# Designing a nanobody against a DUF7710 domain-containing protein

The target is a DUF7710 domain-containing protein from Bacteroidota: MTEVWVFHGAGGRFTSGVFSTQAQAEVFINRYRLTGILTKYPVDSSAYDWAIQEKLFTPTKPAHYEAGFIQRFTTASQEHYHYDPDDLG

The starting nanobody, numbered sequentially rather than by an antibody scheme, is: QVQLQESGGGLVQAGGSLRLSCAASGSITDDYLLGWYRQAPGKQRELVAHSTYEGKTMYADSVKGRFTISRDNAKNTVYLQMNSLKPEDTAVYYCNAFDYGGDPVGAFYWGQGTQVTVSS

Computed backbone of the complex, before any changes:
């Protein structure tokens, strides 16, 4: 397994589901008509390291190498989908 | 904290072109992605394109080769040049700023949206 799908629900502080496939995640999201973001994550790689390896982020200043930045790092360059049951008609 | 103002939407014939602009203001920094999402009626909002401060770009597969994103860092402005427009490109287009250091739900800042309508 080289990737997982992680669901961050609106209003939640932690992830509320991790799934092996987008389809599995969508069963959960659609069953309960959830609002949030489903994001694909590489396994065994941080978002920071992944983004640098994929050339989707380049550290350019000292702050980019600091623990406070690295530990918080997320990126919209990861494949992601926004779910809102009120958007479906 | 971050304010986004879009312009440039409108009605255009299939095969035509439009250029969207978005001015970002407020607490925006060079640690923000700037870009564009779109949402058609009854569909989920989807990423169209975004650009890093350094000019690295990413595009949705459905728009590659037709759309070009560019970013003017001096003006904190991002542009989307849309060529070879198709009816399926019809949507509200939202300017977006993404904060690398934000939580996944709270890291997205949105403009008000601008309508793009592509007629056959």
């Amino acid at each position: 397994m080289t990737e997982v799908w992680v669901f961050h629900g609106a209003g939640g502080r932690f992830t509320s589901g991790v799934f092996s496939t987008q389809a599995q995640a969508e069963v959960f999201i659609n069953r309960y008509r959830l609002t949030g973001i489903l994001t694909k994550y590489p396994v065994d790689s941080s978002a920071y390291d992944w983004a640098i390896q994929e050339k989707l982020f380049t550290p350019t200043k000292p702050a980019h190498y600091e623990a406070g930045f690295i530990q918080r790092f997320t990126t919209a360059s990861q494949e992601h989908y926004h779910y809102d049951p009120d958007d479906l008609g | 904290q971050v304010q986004l103002q879009e312009s440039g939407g409108g009605l255009v014939q299939a095969g035509g072109s439009l250029r969207l602009s978005c001015a970002a203001s407020g607490s925006i920094t060079d640690d923000y992605l700037l870009g564009w999402y779109r949402q058609a009626p009854g569909k989920q909002r989807e990423l169209v394109a975004h650009s890093t401060y350094e000019g690295k770009t990413m595009y949705a597969d459905s728009v590659k080769g037709r759309f070009t994103i560019s970013r003017d860092n001096a003006k904190n402005t991002v542009y989307l040049q849309m060529n070879s427009l198709k009816p399926e490109d019809t949507a509200v287009y939202y300017c977006n700023a993404f904060d690398y250091g934000g939580d996944p739900v709270g890291a997205f800042y949105w403009g008000q949206g601008t309508q793009v309508t592509v007629s056959s």

All structures and binding effects here are computed predictions that only experiments could confirm.

Round 1. Problem: Would ordering F98H in CDR3 give me a better binder than the starting design? Solution: No, it is predicted to be about equivalent. Phenylalanine lies against target T74, T75 and A76, while histidine only grazes T74 and A76. New contacts from binder Q44 and V105 may offset the loss. F98 stays.

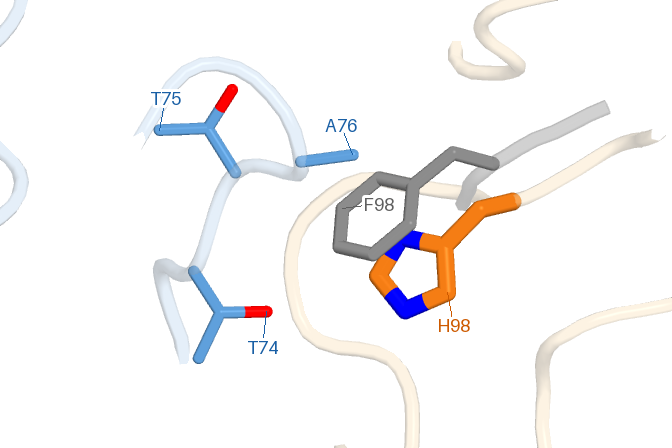
F98H beside target T74, T75 and A76, with the old side chain gray, the new one orange and target residues blue. Each close-up shows one of several predicted models, with close polar atoms joined by dashes; the description keeps to bonds found in a majority of the models.

Round 2. Problem: How does G101Q in CDR3 alter the way the binder recognises the target? Solution: Predicted recognition improves. Glycine offers only a backbone hydrogen bond to target R72. Glutamine keeps that bond and rests against target F69 and R72, probably covering surface that glycine leaves unused. This design becomes the current lead.

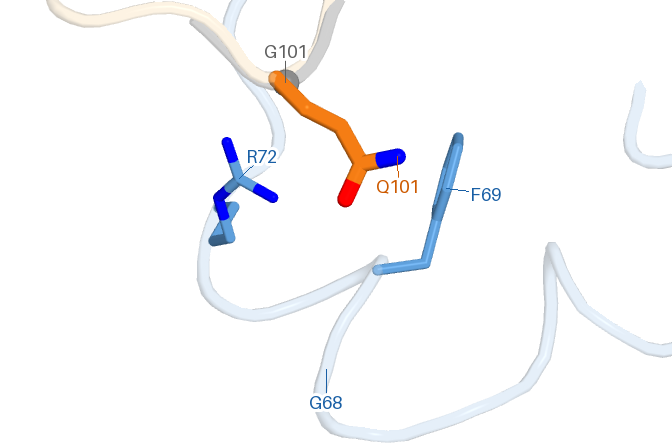
G101Q beside target G68, F69 and R72.

Round 3. Problem: Would D30S in CDR1 be a step backward? Solution: Yes, predicted binding worsens. The aspartate's salt bridge with target K61 becomes a hydrogen bond from neutral serine, and binder Q44 loses its bond to the backbone of target H82. The lysine seems to prefer a charged partner, so D30 stays.

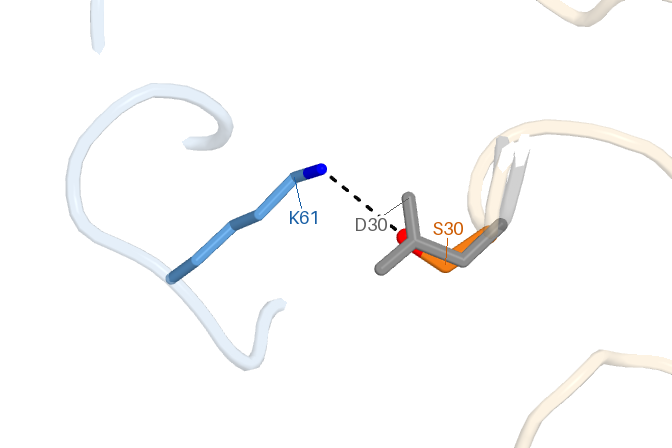
D30S beside target K61.

Round 4. Problem: Would D103G in CDR3 give me a better binder than I have now? Solution: Yes, a better one is predicted. Neither residue makes lasting contact with the target, so direct contacts do not explain the gain. Nearby, binder Q101 now bonds to target R72 through its side chain instead of its backbone. Glycine's flexibility or the loss of a charge may help the loop settle. D103G joins the current lead.

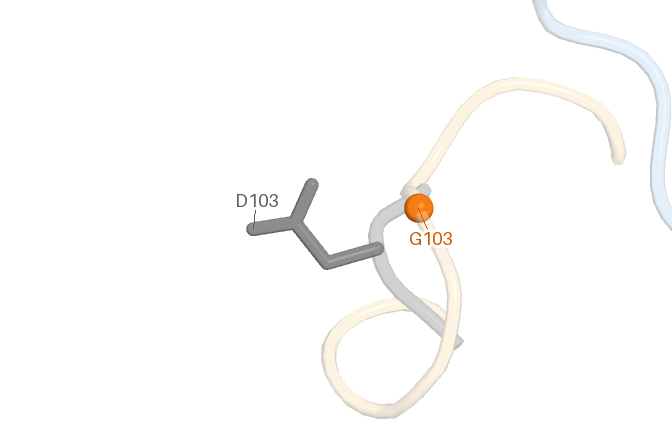
D103G, with no target residue close enough to draw.

Round 5. Problem: How does D30Y change recognition of the target? Solution: Modelled recognition worsens sharply. Tyrosine leans on target K61 and H64, but the salt bridge to K61 disappears, as does the one from neighbouring binder D31. Aromatic bulk appears to be a poor trade for charge pairing here, and D30 stays.

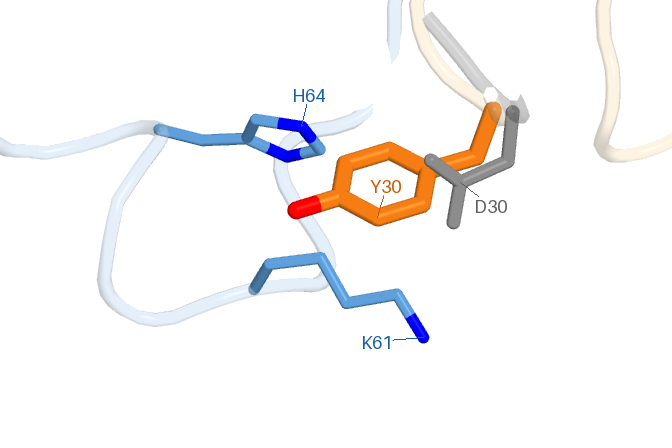
D30Y beside target K61 and H64.

Round 6. Problem: Would K56N and M58K together in CDR2 set the binder back? Solution: No, they are a predicted step forward. Binder K56 only brushes target K55 and T58. The shorter asparagine hydrogen-bonds to both their backbones and to the T58 side chain, and nestles against target K55, L56 and F57. At binder position 58, lysine touches target L56 and S77 just as methionine does. The contacts point to the asparagine, but neither substitution is tested alone. Both join the current lead.

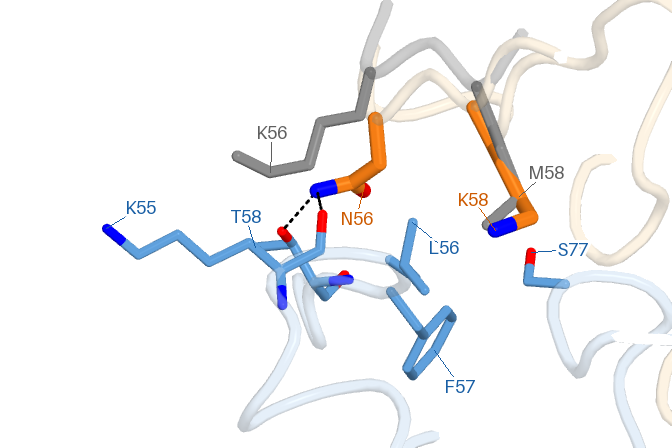
K56N and M58K beside target K55, L56, F57, T58 and S77.

Round 7. Problem: Would ordering V105L in CDR3 get me a better binder? Solution: No, the prediction is a roughly equivalent one. Valine and leucine both sit against target H8, and the extra carbon finds no new partner. The current lead keeps V105.

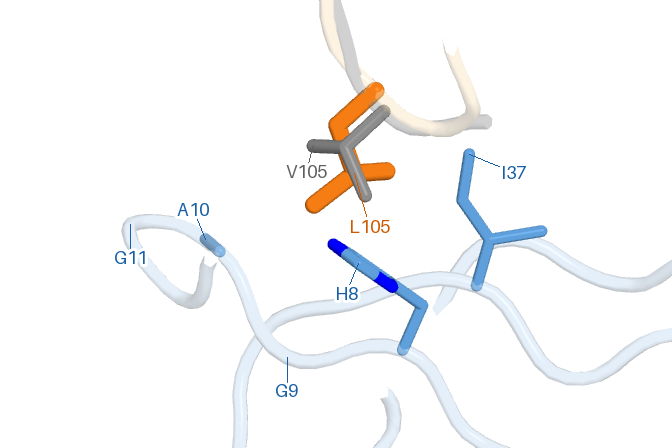
V105L beside target H8, G9, A10, G11 and I37.

Round 8. Problem: What does F108I in CDR3 do to recognition? Solution: Predicted recognition worsens. The phenyl ring spans target I37, A76 and H82, whereas isoleucine scarcely reaches I37. Binder D31 also loses contact with target H64 and F69, and binder E54 loses its bond to target T60. This patch seems to need a ring's breadth, so F108 stays.

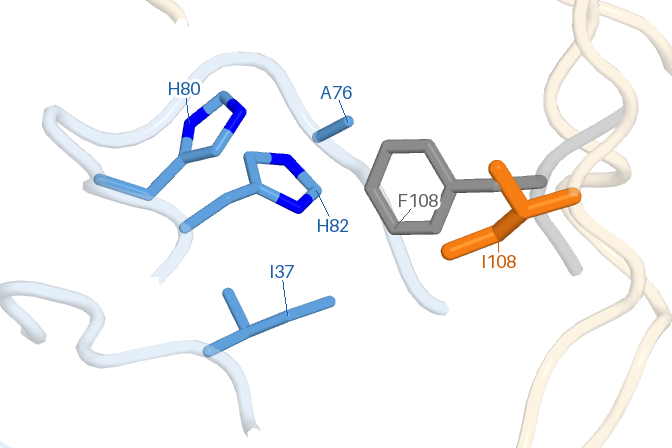
F108I beside target I37, A76, H80 and H82.

Round 9. Problem: Would L33D in CDR1 be a step backward? Solution: Yes, computed binding is far worse. Leucine fits against target A76, which aspartate hardly meets, and binder D31, Q44 and E54 each lose an interaction. A carboxylate is costly to pull out of water, and an alanine methyl likely offers little in return. L33 stays.

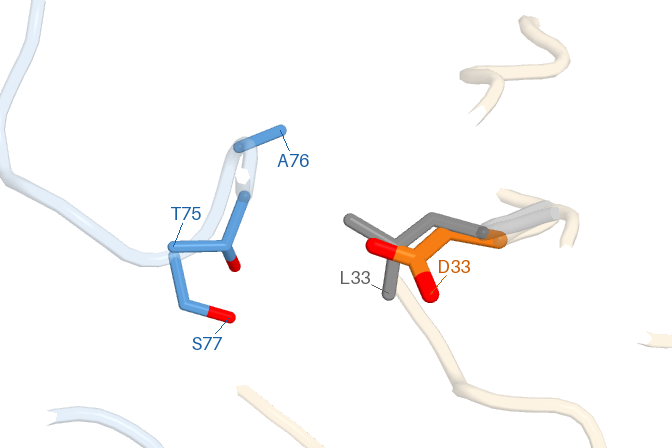
L33D beside target T75, A76 and S77.

Round 10. Problem: Would Y100Q in CDR3 give me a better binder than the current lead? Solution: No, it is expected to bind about as well. Tyrosine contacts target F57, F73 and T75, while glutamine lies against F73 and T74 and hydrogen-bonds to T75. Both pair backbone to backbone with target T74, which may matter more than the ring. Binder D31 and E54 lose the same contacts as in round 8, suggesting that the missing ring is the main cost in that round. Y100 stays.

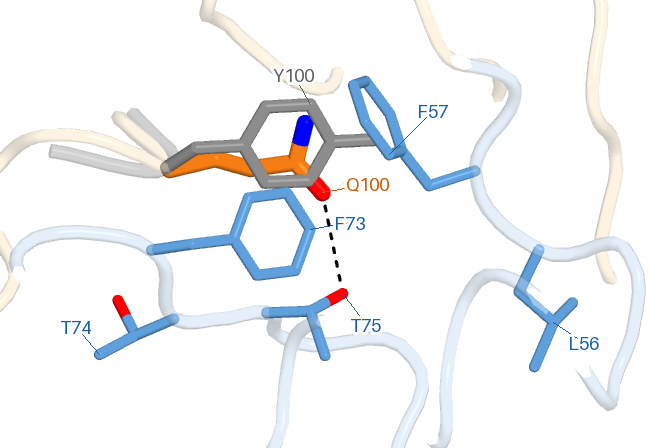
Y100Q beside target L56, F57, F73, T74 and T75.

Round 11. Problem: How does F98T alter recognition? Solution: Predicted recognition becomes much worse. The small threonine gives up the ring's coverage of target T74 to A76 and merely skims A76. Binder L33 also loses its hold on that alanine. A gap probably opens that new contacts from binder Q39 and Y100 cannot make up for. F98 stays.

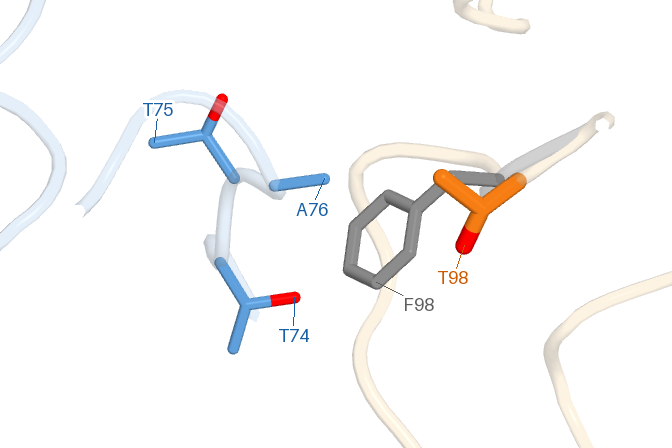
F98T beside target T74, T75 and A76.

Round 12. Problem: Would T52L in CDR2, combined with F98H, be a step backward? Solution: Yes, modelled binding worsens greatly. Leucine settles on target L56, where threonine only brushes L56 and F57. Histidine still covers target T74 to A76 and adds hydrogen bonding to T74, but binder D31, E54 and N56 lose contacts. Since F98H alone is about neutral in round 1, suspicion falls on T52L or the combination, although that earlier test uses a different parent design. Neither is kept.

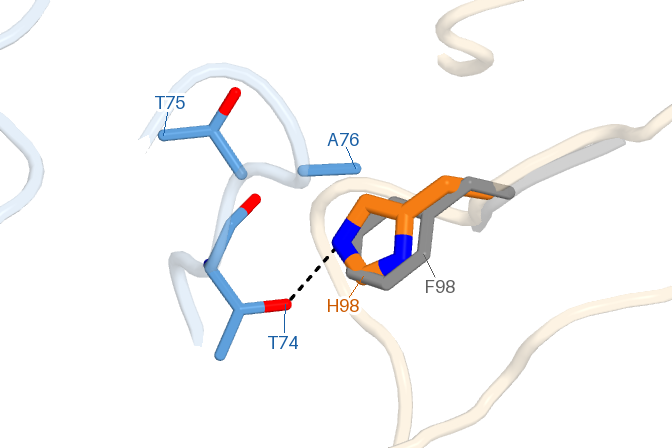
F98H, one of the paired substitutions, beside target T74, T75 and A76.

Round 13. Problem: Would ordering F98L give me a better binder? Solution: No, a far worse one is predicted. Leucine retains target T75 but lets go of T74 and A76, and binder Q44 loses its bond to the backbone of target H82. Alongside the histidine and threonine results, this suggests that a flat ring matters more here than hydrophobicity alone. F98 stays.

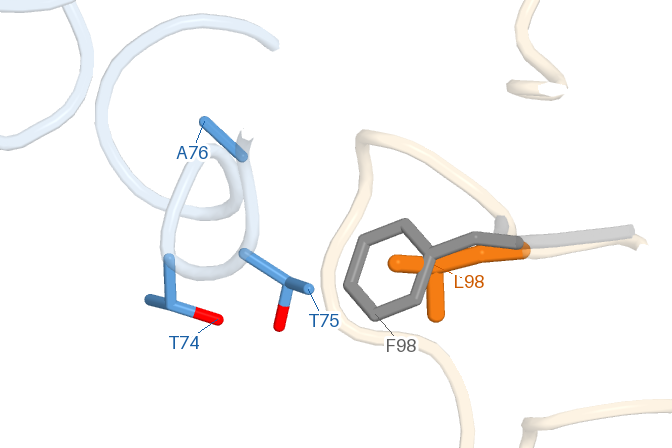
F98L beside target T74, T75 and A76.

Round 14. Problem: How does Q101A affect recognition? Solution: Computed recognition worsens. Glutamine lies along target F69 and R72, hydrogen-bonding to the F69 backbone and to R72. Alanine keeps only a nonpolar contact with R72. As in round 2, reach and a polar tip appear useful, so Q101 stays.

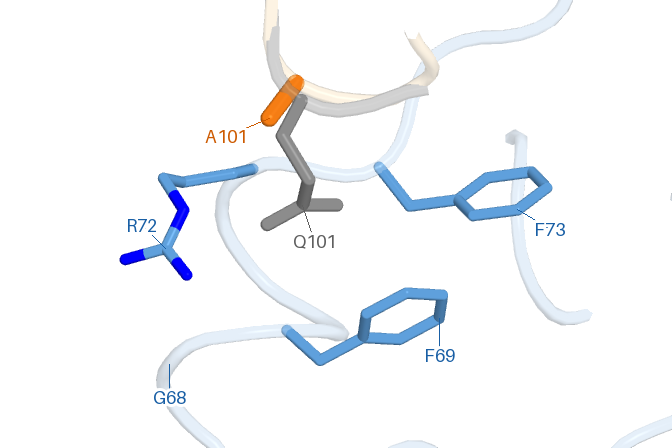
Q101A beside target G68, F69, R72 and F73.

Round 15. Problem: Would D31F in CDR1 set the binder back? Solution: Yes, predicted binding weakens. Phenylalanine preserves contact with target F69 but forfeits the aspartate's salt bridge with target K61 and hydrogen bond to H64. Binder E54 also loses its bond to target T60. The polar interactions seem to be what counts at this position, and D31 stays.

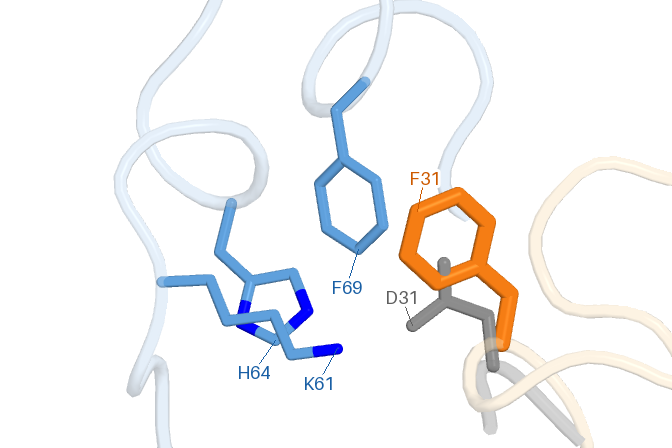
D31F beside target K61, H64 and F69.

Round 16. Problem: Would T52Q give me a better binder than I have now? Solution: No, it is predicted to be worse. Threonine makes only faint contact, while glutamine reaches target F57 and T58 and bonds to the T58 backbone. Binder D30 gains contacts too, but binder D31, E54 and N56 lose interactions, much as in round 12. A longer side chain may unsettle its neighbours, so T52 stays.

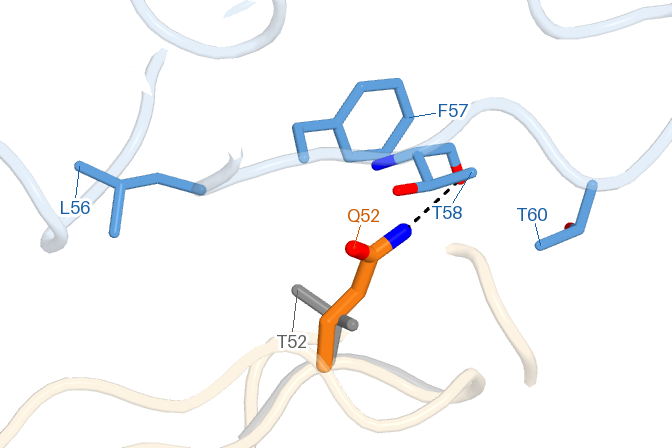
T52Q beside target L56, F57, T58 and T60.

Round 17. Problem: How do L33Y and Y100F together alter recognition? Solution: Modelled recognition is far worse. At binder position 33, tyrosine keeps contact with target A76 and adds hydrogen bonds to target T75, S77 and the L56 backbone. Binder F100 retains the backbone bonding to target T74 but loses T75, and binder Q44 and K58 also lose interactions. The contacts do not readily explain so large a drop, and neither substitution can be blamed alone. Both are set aside.

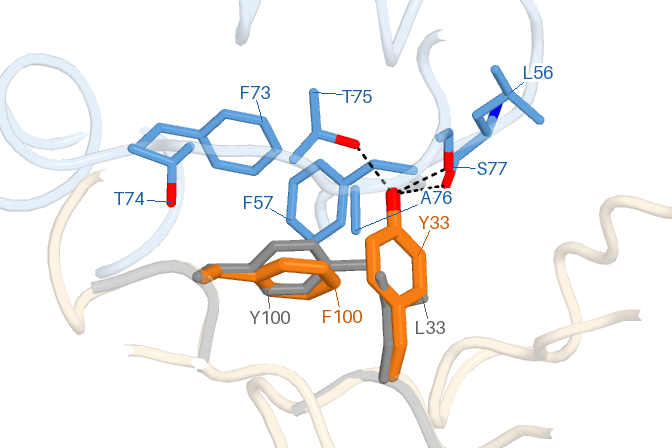
L33Y and Y100F beside target L56, F57 and F73 through S77.

Round 18. Problem: Would N56R be a step backward? Solution: No, the prediction is more like standing still. Arginine keeps contact with target K55 and L56 and the bond to the T58 side chain, but loses target F57 and asparagine's bonds to the target backbone. Binder E54 shifts its hydrogen bond from target T60 to the T58 backbone, which may compensate. N56 stays.

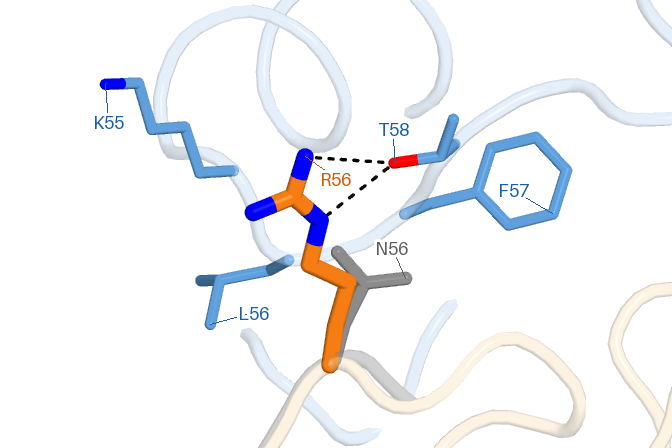
N56R beside target K55, L56, F57 and T58.

The best design overall is the lead from round 6, which carries K56N, M58K, G101Q and D103G. It is predicted to bind far better than the starting nanobody, and its interface is modelled with confidence.

Its sequence is: QVQLQESGGGLVQAGGSLRLSCAASGSITDDYLLGWYRQAPGKQRELVAHSTYEGNTKYADSVKGRFTISRDNAKNTVYLQMNSLKPEDTAVYYCNAFDYQGGPVGAFYWGQGTQVTVSS

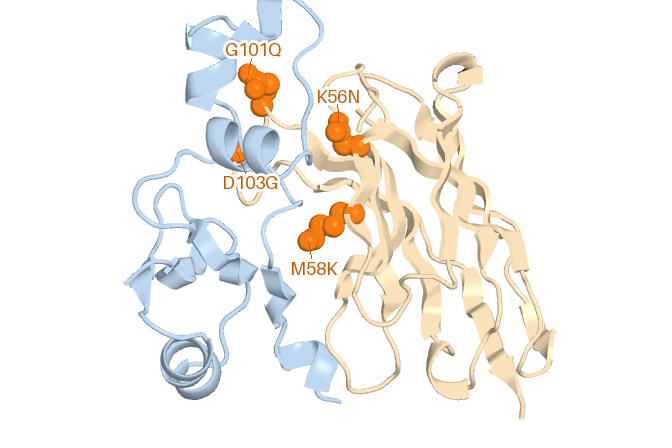
The whole final complex, with the target pale blue, the binder pale orange and side chains that differ from the start as orange spheres.

What does this target want from a binder? Around target T74 to S77 and nearby I37 and H82, the predictions favor flat rings at binder positions 98 and 108 and nonpolar leucine at 33. Binder position 100 pairs with the backbone of target T74 and accepts tyrosine or glutamine, while position 105 takes valine or leucine against target H8.

The predictions also favor specific polar partners: aspartates at binder positions 30 and 31 for target K61, and glutamine at 101 for target F69 and R72. Asparagine or arginine at binder position 56, alongside lysine at 58, suits target K55 to T58. Glycine is preferred to aspartate at binder position 103, despite having no steady partner. Binder Y37, Q39, Q44, H50, E54, P104 and W110 also contact the target, but their preferences are untested.

The models argue against removing either CDR1 charge, placing an acid at binder position 33, swapping the rings at 98 or 108 for smaller branched side chains, or lengthening position 52. Extra hydrogen bonds do not guarantee better predicted binding, particularly when contacts elsewhere are lost along the way.